Antibody design against a gamma-glutamylcyclotransferase AIG2-like domain

The target was a gamma-glutamylcyclotransferase AIG2-like domain-containing protein, and the binder was an antibody Fv.

Target sequence: MSKTIVAVYGTLLSGLHNHTLLEMHPDEVKFLGKGLADFYAIMYSAGGFPILSFVEPEYRPVVELYEVGEKTLKLLDQLEGYPGWYDRQERNFIGQTGEKIRAFIYFQNHAQDLDVVPLGDWRKYREGGNR

Starting Fv: VH: EVQLVQSGAEVKKPGASVKVSCKASGYNFTDYAMYWVRQAPGQGLEWIGEIYSDIDMTNFNEKFKSRATLTVDTSTSTAYLELSSLRSEDTAVYYCAREFRPSYWGQGTLVTVSS VL: DIQMTQSPSSLSASVGDRVTITCKASQNIGNALAWFQQKPGKAPKGLIRSASRLESGVPSRFSGSGSGTDFTLTISSLQPEDFATYYCQQYYTAYLTFGQGTKVEIK

Computed backbone of the complex, before any changes:
Amino acid sequence: MSKTIVAVYGTLLSGLHNHTLLEMHPDEVKFLGKGLADFYAIMYSAGGFPILSFVEPEYRPVVELYEVGEKTLKLLDQLEGYPGWYDRQERNFIGQTGEKIRAFIYFQNHAQDLDVVPLGDWRKYREGGNR
Amino acid sequence: EVQLVQSGAEVKKPGASVKVSCKASGYNFTDYAMYWVRQAPGQGLEWIGEIYSDIDMTNFNEKFKSRATLTVDTSTSTAYLELSSLRSEDTAVYYCAREFRPSYWGQGTLVTVSS
Amino acid sequence: DIQMTQSPSSLSASVGDRVTITCKASQNIGNALAWFQQKPGKAPKGLIRSASRLESGVPSRFSGSGSGTDFTLTISSLQPEDFATYYCQQYYTAYLTFGQGTKVEIK
């Protein structure tokens, strides 16, 4: 059984409505903690979900890091429409104790004319009462 | 307006430690990482590390990792750099800067290390 | 580490001259590059982010170009107040690195 590390930043975050996908096969899922991207990107709001894009290096995404098995990765790929709608790539993240963690993150570079999510932080954006 | 105000100049002997403060105002302190950068006399800029208090994260240039400590006091919106086991080559101006291509910098703190 | 190499290390120019400073990254950094101006005794001041985007309040005679590994800062008509040292900085990773600087002197 191969394991993959995924960084989530949107509706899959703990307490948000798609997080249940990370709970469907709990024997293959491990929460590794919070992290900060080692890189800058831009995050847009599509109303009910964010879109991460690498076209402008504005903010460092705040993420939750999960080790997942193949069943869970398939569910995440289906949610994100990978590979057709979103793509995914491995990037470095900094864990809370400064450890470097390499994880996949979903992104889409074609979004235009959407509101920018400040600080690259979807949870804060939602808590501010924004769409 | 965003301001970063640093503590005053320090003179230290080799082997001592120094602690530089950086008080932030004009923004939500926990929303941004604080960077630390130094500049030796007549030399370029060197990144020391960062602290992001929102998730209790620190990250260092490996050159400094064994001797540098970054802390914050969120109640006073103040960041601190402590550098231990000082050597003469640590003589430099030390800057704090708010992240995102550090467009907001402190005024600098000269630390002189001499026997 | 991503190494940033500037050239030249210094130059002399007259008021009104076009000045060009280059910066080369040791790997592809996309457009995650900033330019700073530093006058003697002062903290660095941000000029350009994202390789080509002017920071607020920066005169239009400053421009930046490039992506990937090769980047250029241009001052289209040098003014007396542009006498300073200029640094490039990559932020492709959080492990920030700077060019060694370019000192611009007025003839």

The site spanned strands around Leu36 and Ile94, loops carrying Tyr40 and Glu56 through Arg60, and a loop and helix bearing Leu119 and Lys124. Antibody residues are marked HC (heavy chain) or LC (light chain) and numbered sequentially along each chain; unmarked residues are the target's. Every structure and outcome here came from computational prediction, not from an assay.

1. Changing HC glutamate 99 to leucine, HC phenylalanine 100 to tryptophan and LC serine 50 to isoleucine gave a far poorer predicted binder than the start. HC Leu99 could not keep the hydrogen bond to Tyr40, and HC Trp100 held Tyr40 but lost Glu58 and Tyr59. New packing by LC Ile50 on Glu56 and Pro57 apparently did not compensate.

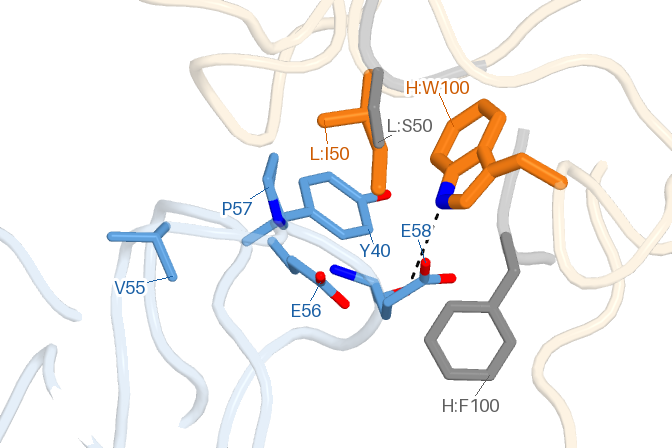
HC phenylalanine 100 to tryptophan and LC serine 50 to isoleucine near Tyr40 and Pro57, with old side chains gray, new ones orange and target residues blue. These views use one predicted model apiece and draw its polar contacts as dashes; the description keeps to bonds found in a majority of the models.

2. With HC asparagine 59 to lysine, HC glutamate 99 to aspartate and LC threonine 93 to tyrosine, the Fv was a much poorer predicted binder. It could not be placed reliably. HC Asn59 had rested on Ile94, and the shorter acid at HC 99 may have fallen short of Tyr40.

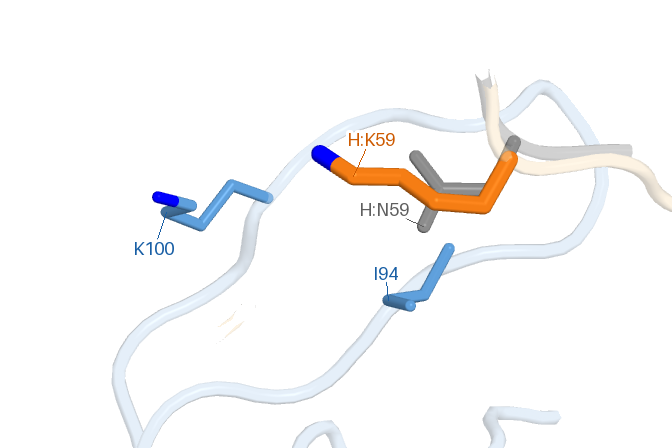
HC asparagine 59 to lysine near Ile94 and Lys100, overlaid on the earlier pose.

3. Four CDR-H2 replacements, HC tyrosine 52 to serine, isoleucine 55 to valine, aspartate 56 to proline and threonine 58 to glutamine, made a poorer predicted binder. The pose shifted. HC 52 traded Leu36 for Leu119, while HC Val55 met Val62 but lost Lys34, Gly35 and a backbone hydrogen bond to Gln96.

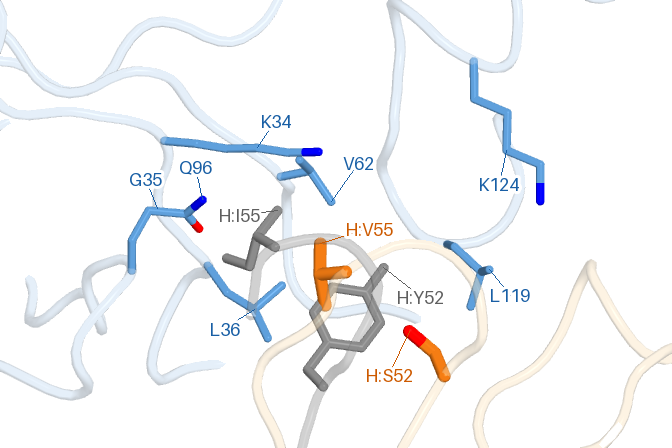
HC isoleucine 55 to valine and tyrosine 52 to serine near Leu36, Val62 and Leu119.

4. HC tyrosine 32 to phenylalanine, HC glutamate 50 to tyrosine and LC tyrosine 92 to histidine produced a far poorer predicted binder, with no trustworthy model of the complex. HC Glu50 had formed a salt bridge with Arg60, which a neutral ring could not reproduce.

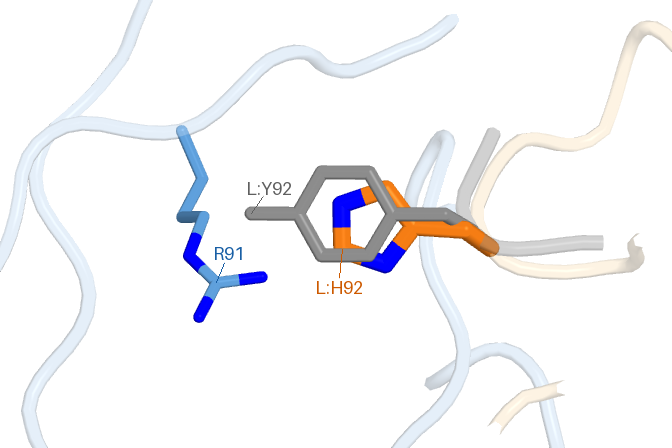
LC tyrosine 92 to histidine near Arg91.

5. Combining HC tyrosine 35 to serine, HC glutamate 50 to tryptophan, LC threonine 93 to lysine and LC alanine 94 to threonine yielded a much poorer predicted binder. Its placement was uncertain. The replacements removed partners of both Tyr40 (HC Tyr35) and Arg60 (HC Glu50), and altered LC Ala94, whose backbone had bonded to Asp38.

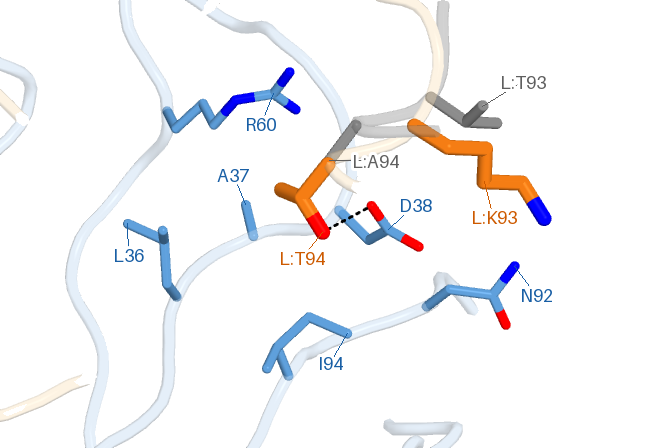
LC alanine 94 to threonine and threonine 93 to lysine near Asp38 and Arg60.

6. This design carried HC isoleucine 55 to glutamine, HC threonine 58 to asparagine, LC tyrosine 92 to tryptophan and LC tyrosine 95 to histidine, and was a poorer predicted binder. HC Gln55 found no stable partner and the pose moved, as in design 3. Isoleucine's nonpolar bulk may have helped seat the loop on Lys34 and Gly35.

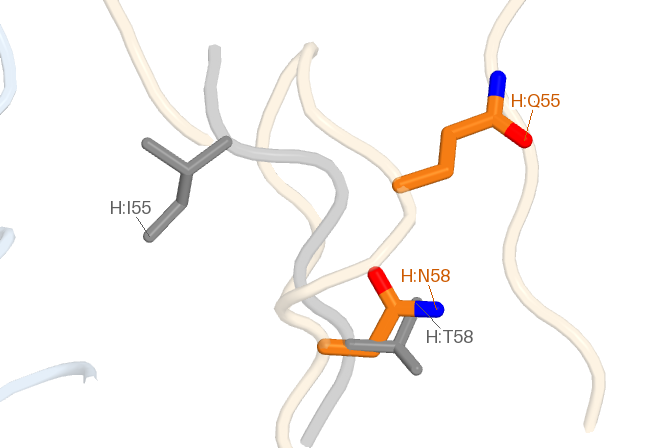
HC isoleucine 55 to glutamine and threonine 58 to asparagine, with no target residue near enough to show.

7. HC glutamate 50 to serine, HC tyrosine 52 to asparagine and LC glycine 30 to asparagine gave a better predicted binder, and all three entered the running best. The Arg60 salt bridge disappeared, so it was not essential. HC 52 moved from Leu36 to Leu119, and HC Thr30 gained hydrogen bonds to Lys124, possibly offsetting the loss. LC Asn30 made no lasting contact.

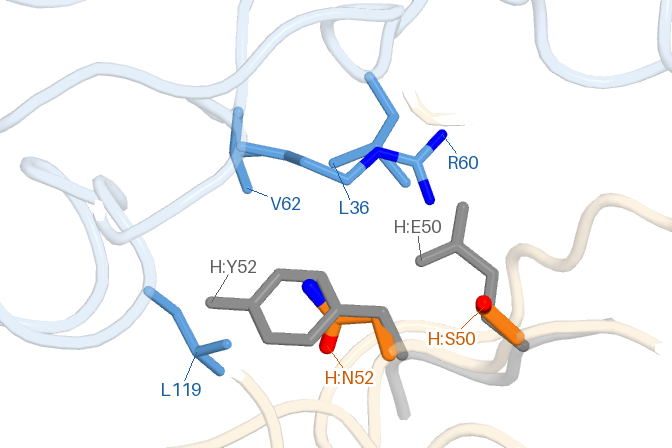
HC tyrosine 52 to asparagine and glutamate 50 to serine near Leu36, Arg60 and Leu119.

8. Against that running best, HC tyrosine 32 to tryptophan, HC serine 50 to tyrosine and LC tyrosine 91 to aspartate made a poorer predicted binder. HC 32 still touched Tyr59, and HC Tyr50 only grazed Leu36. LC Asp91 kept Tyr40 but lost Pro57, a residue that tends to sit well against aromatic rings.

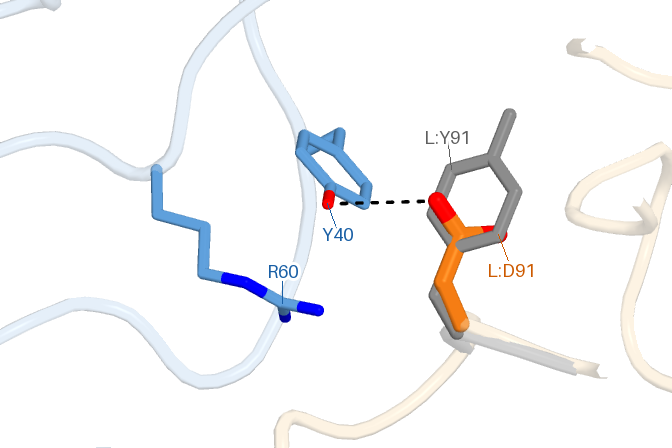
LC tyrosine 91 to aspartate near Tyr40 and Arg60.

9. Replacing HC aspartate 31 with tyrosine, HC asparagine 52 with valine, HC arginine 101 with asparagine and LC asparagine 31 with tyrosine left a poorer predicted binder. HC Tyr31 lay against Pro118, Leu119 and Lys124, and HC Val52 reached Leu36. However, the salt bridges from HC 31 to Lys124 and HC 101 to Glu58 were gone, which probably outweighed the packing.

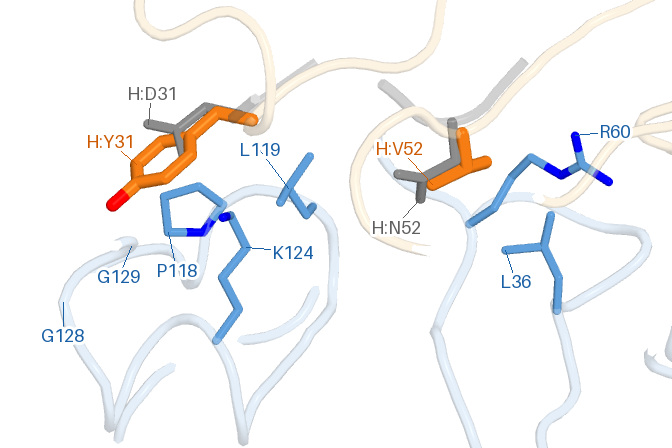
HC aspartate 31 to tyrosine and asparagine 52 to valine near Leu36, Leu119 and Lys124.

10. HC aspartate 54 to methionine, HC methionine 57 to valine, LC arginine 49 to tyrosine and LC arginine 53 to serine resulted in a far poorer predicted binder. No dependable pose emerged. Any relief from removing an acid beside Asp121 came with losing LC Arg53's partnership with Glu56 and shortening the HC 57 side chain that had covered Gly35, Leu36 and Gly95.

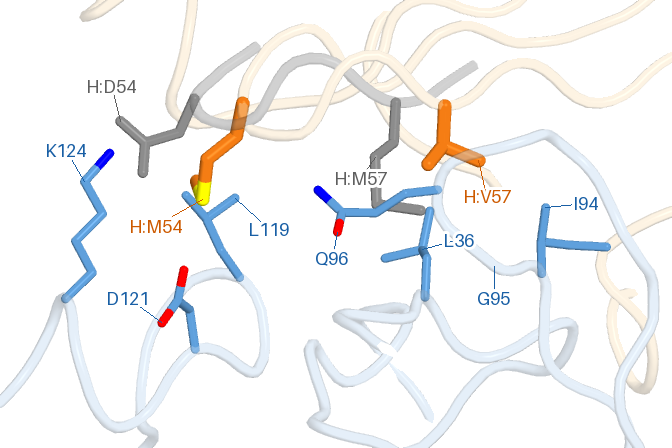
HC methionine 57 to valine and aspartate 54 to methionine near Leu36, Asp121 and Lys124.

11. With HC aspartate 31 to glycine, LC arginine 53 to leucine, LC tyrosine 91 to phenylalanine and LC tyrosine 92 to serine, the design was a poorer predicted binder. LC Phe91 preserved packing on Tyr40 and Pro57. Likelier causes were the lost salt bridges from HC 31 to Lys124 and LC 53 to Glu56.

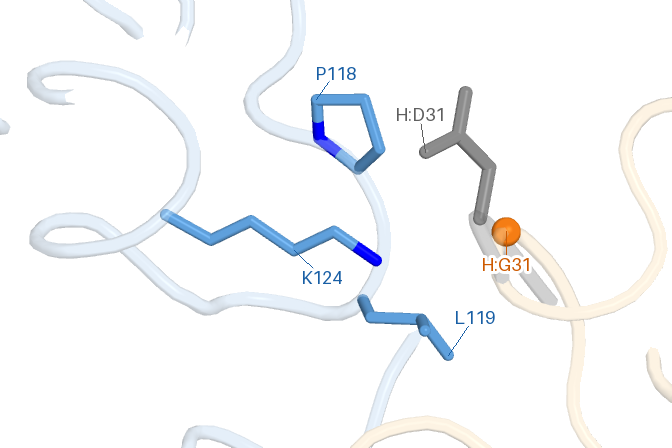
HC aspartate 31 to glycine near Pro118, Leu119 and Lys124.

12. HC alanine 33 to isoleucine, threonine 58 to arginine, glutamate 99 to aspartate and serine 103 to glutamine gave a much poorer predicted binder that could not be docked with confidence. Only HC Glu99 had made substantial contact, with Tyr40. As in designs 1 and 2, replacing it accompanied a large drop, suggesting that both its length and polarity mattered.

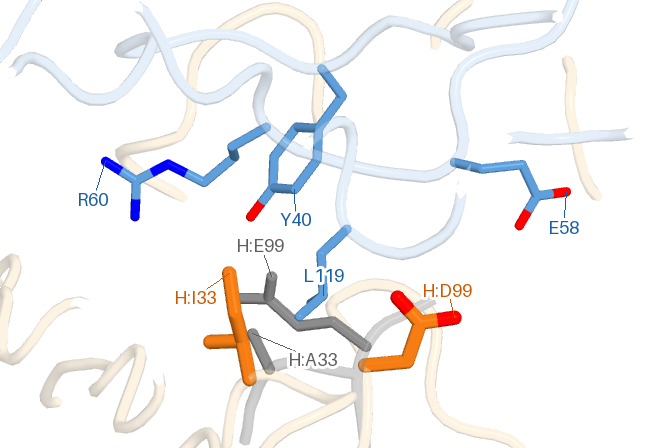
HC glutamate 99 to aspartate and alanine 33 to isoleucine near Tyr40, Arg60 and Leu119.

13. HC serine 50 to arginine, with LC tyrosine 91 to leucine, tyrosine 92 to aspartate and tyrosine 95 to arginine, made a far poorer predicted binder. HC Arg50 put a positive charge against Arg60, and LC Leu91 lost Pro57. A new salt bridge from LC Asp92 to Arg91 was apparently too little to offset them.

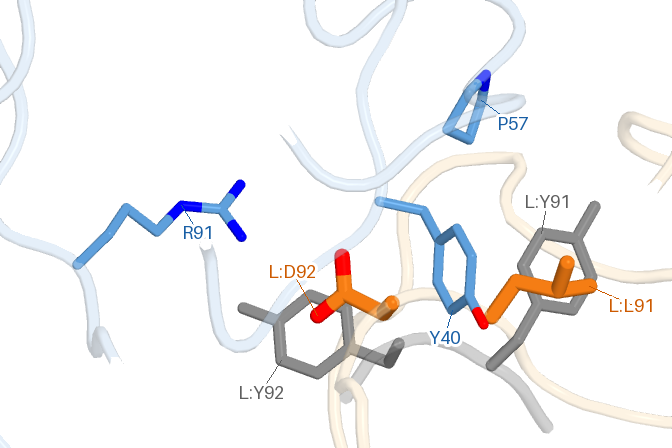
LC tyrosine 92 to aspartate and tyrosine 91 to leucine near Tyr40, Pro57 and Arg91.

14. HC asparagine 28 to threonine, HC threonine 58 to arginine, HC phenylalanine 100 to glycine and LC glutamate 55 to glutamine produced a better predicted binder, the new running best. HC 100 gave up packing on Tyr40 and Glu58, and the other three made no persistent contact. Glu58, however, gained a backbone hydrogen bond from HC Arg101 and a salt bridge with LC Arg49. Removing the ring may have let these neighbors settle closer.

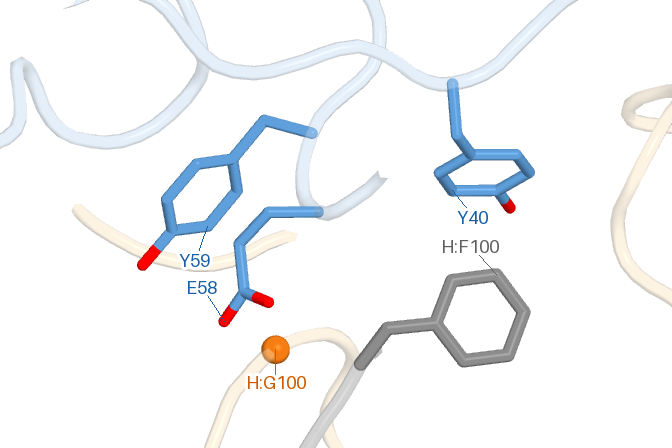
HC phenylalanine 100 to glycine near Tyr40, Glu58 and Tyr59.

15. HC tyrosine 32 to aspartate, methionine 57 to phenylalanine and glycine 100 to isoleucine yielded a poorer predicted binder. HC Phe57 added Lys34 and Gln96 but lost Ile94, and HC Asp32 lost Tyr59. HC Ile100 touched Tyr40 while HC Arg101 lost contacts with Glu58, consistent with bulk at HC 100 hindering its neighbor.

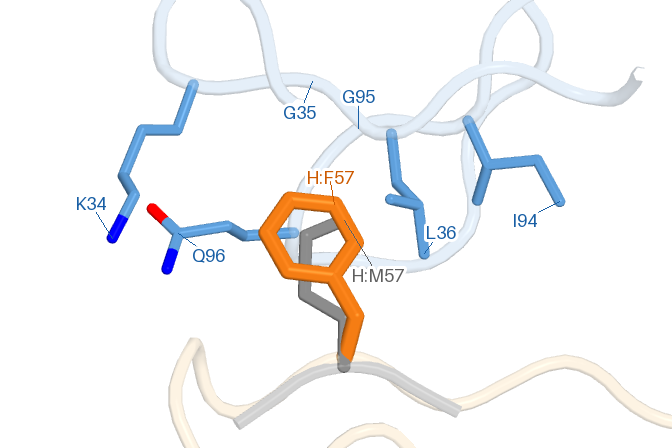
HC methionine 57 to phenylalanine near Leu36, Ile94 and Gln96.

16. HC alanine 33 to isoleucine, serine 50 to glutamate, asparagine 52 to leucine and methionine 57 to leucine gave a better predicted binder and became the running best. HC Ile33, Leu52 and Leu57 all pressed on Leu36, plausibly forming a hydrophobic cluster, and HC Glu50 restored the Arg60 salt bridge. With HC Ile33 and Arg58 now both accommodated, suspicion in design 12 fell more heavily on HC Asp99.

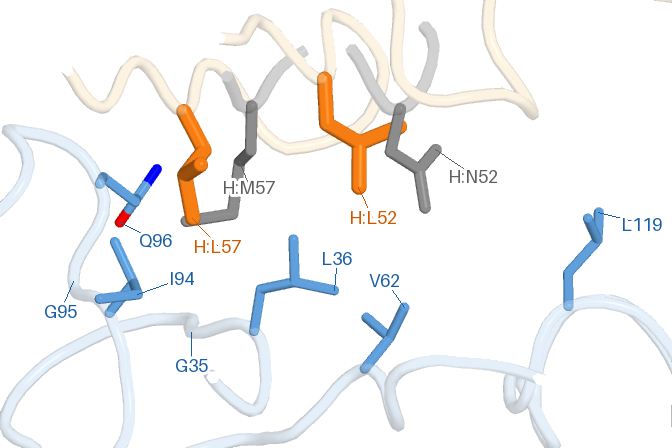
HC methionine 57 to leucine and asparagine 52 to leucine near Leu36, Val62 and Ile94.

17. HC leucine 57 to glycine, with LC arginine 49 to tyrosine, serine 50 to methionine and arginine 53 to glutamine, made a far poorer predicted binder. HC Gly57 left Leu36 and Ile94 without its packing, and HC Arg58 lost backbone hydrogen bonds to Gln96 and Gly98. LC Met50 touched Glu56 and Pro57, but the LC salt bridges to Glu56 and Glu58 vanished.

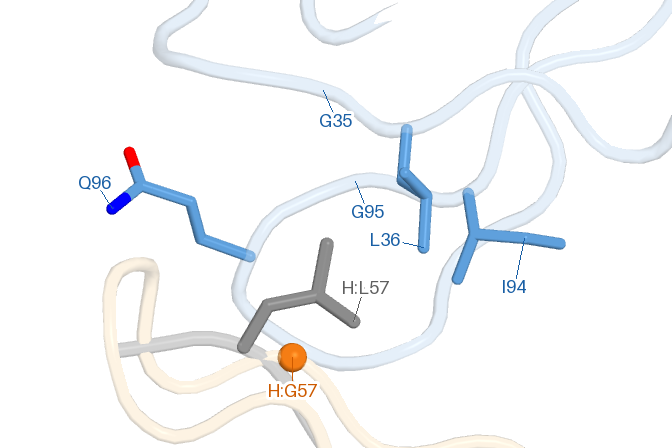
HC leucine 57 to glycine near Gly35, Leu36 and Ile94.

Design 16 was the overall best, a far better predicted binder than the start, with a confidently modelled interface. It retained HC Thr28, Ile33, Leu52, Leu57, Arg58 and Gly100 and LC Asn30 and Gln55, with HC 50 back at glutamate.

Final Fv: VH: EVQLVQSGAEVKKPGASVKVSCKASGYTFTDYIMYWVRQAPGQGLEWIGEILSDIDLRNFNEKFKSRATLTVDTSTSTAYLELSSLRSEDTAVYYCAREGRPSYWGQGTLVTVSS VL: DIQMTQSPSSLSASVGDRVTITCKASQNINNALAWFQQKPGKAPKGLIRSASRLQSGVPSRFSGSGSGTDFTLTISSLQPEDFATYYCQQYYTAYLTFGQGTKVEIK

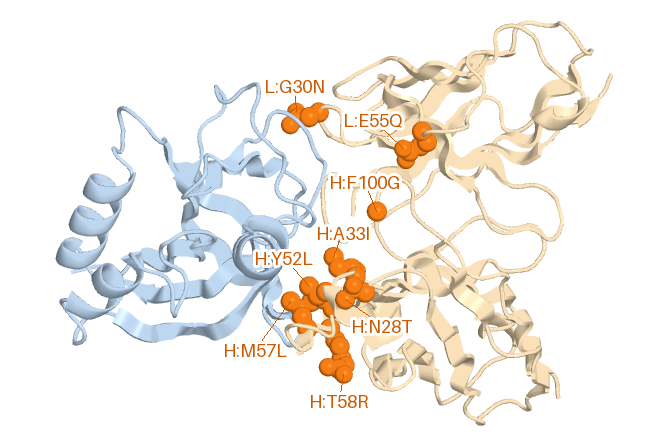
The final complex, with the target pale blue, the binder pale orange and side chains differing from the start as orange spheres.

Since replacements always came in groups, preferences at single positions remained inferences. The predictions favored aliphatic side chains at HC 33, 52, 55 and 57 over the strands around Leu36 and Ile94, glutamate at HC 99 facing Tyr40, an aromatic ring at LC 91 against Pro57, and glycine at HC 100. They also favored complementary charges: HC Asp31 at Lys124, LC Arg49 and Arg53 at Glu56 and Glu58, and HC Glu50 at Arg60, where serine was tolerated too. They argued against replacing HC Glu99, shrinking HC 57, putting a ring or positive charge at HC 50, and trading those salt bridges for extra packing.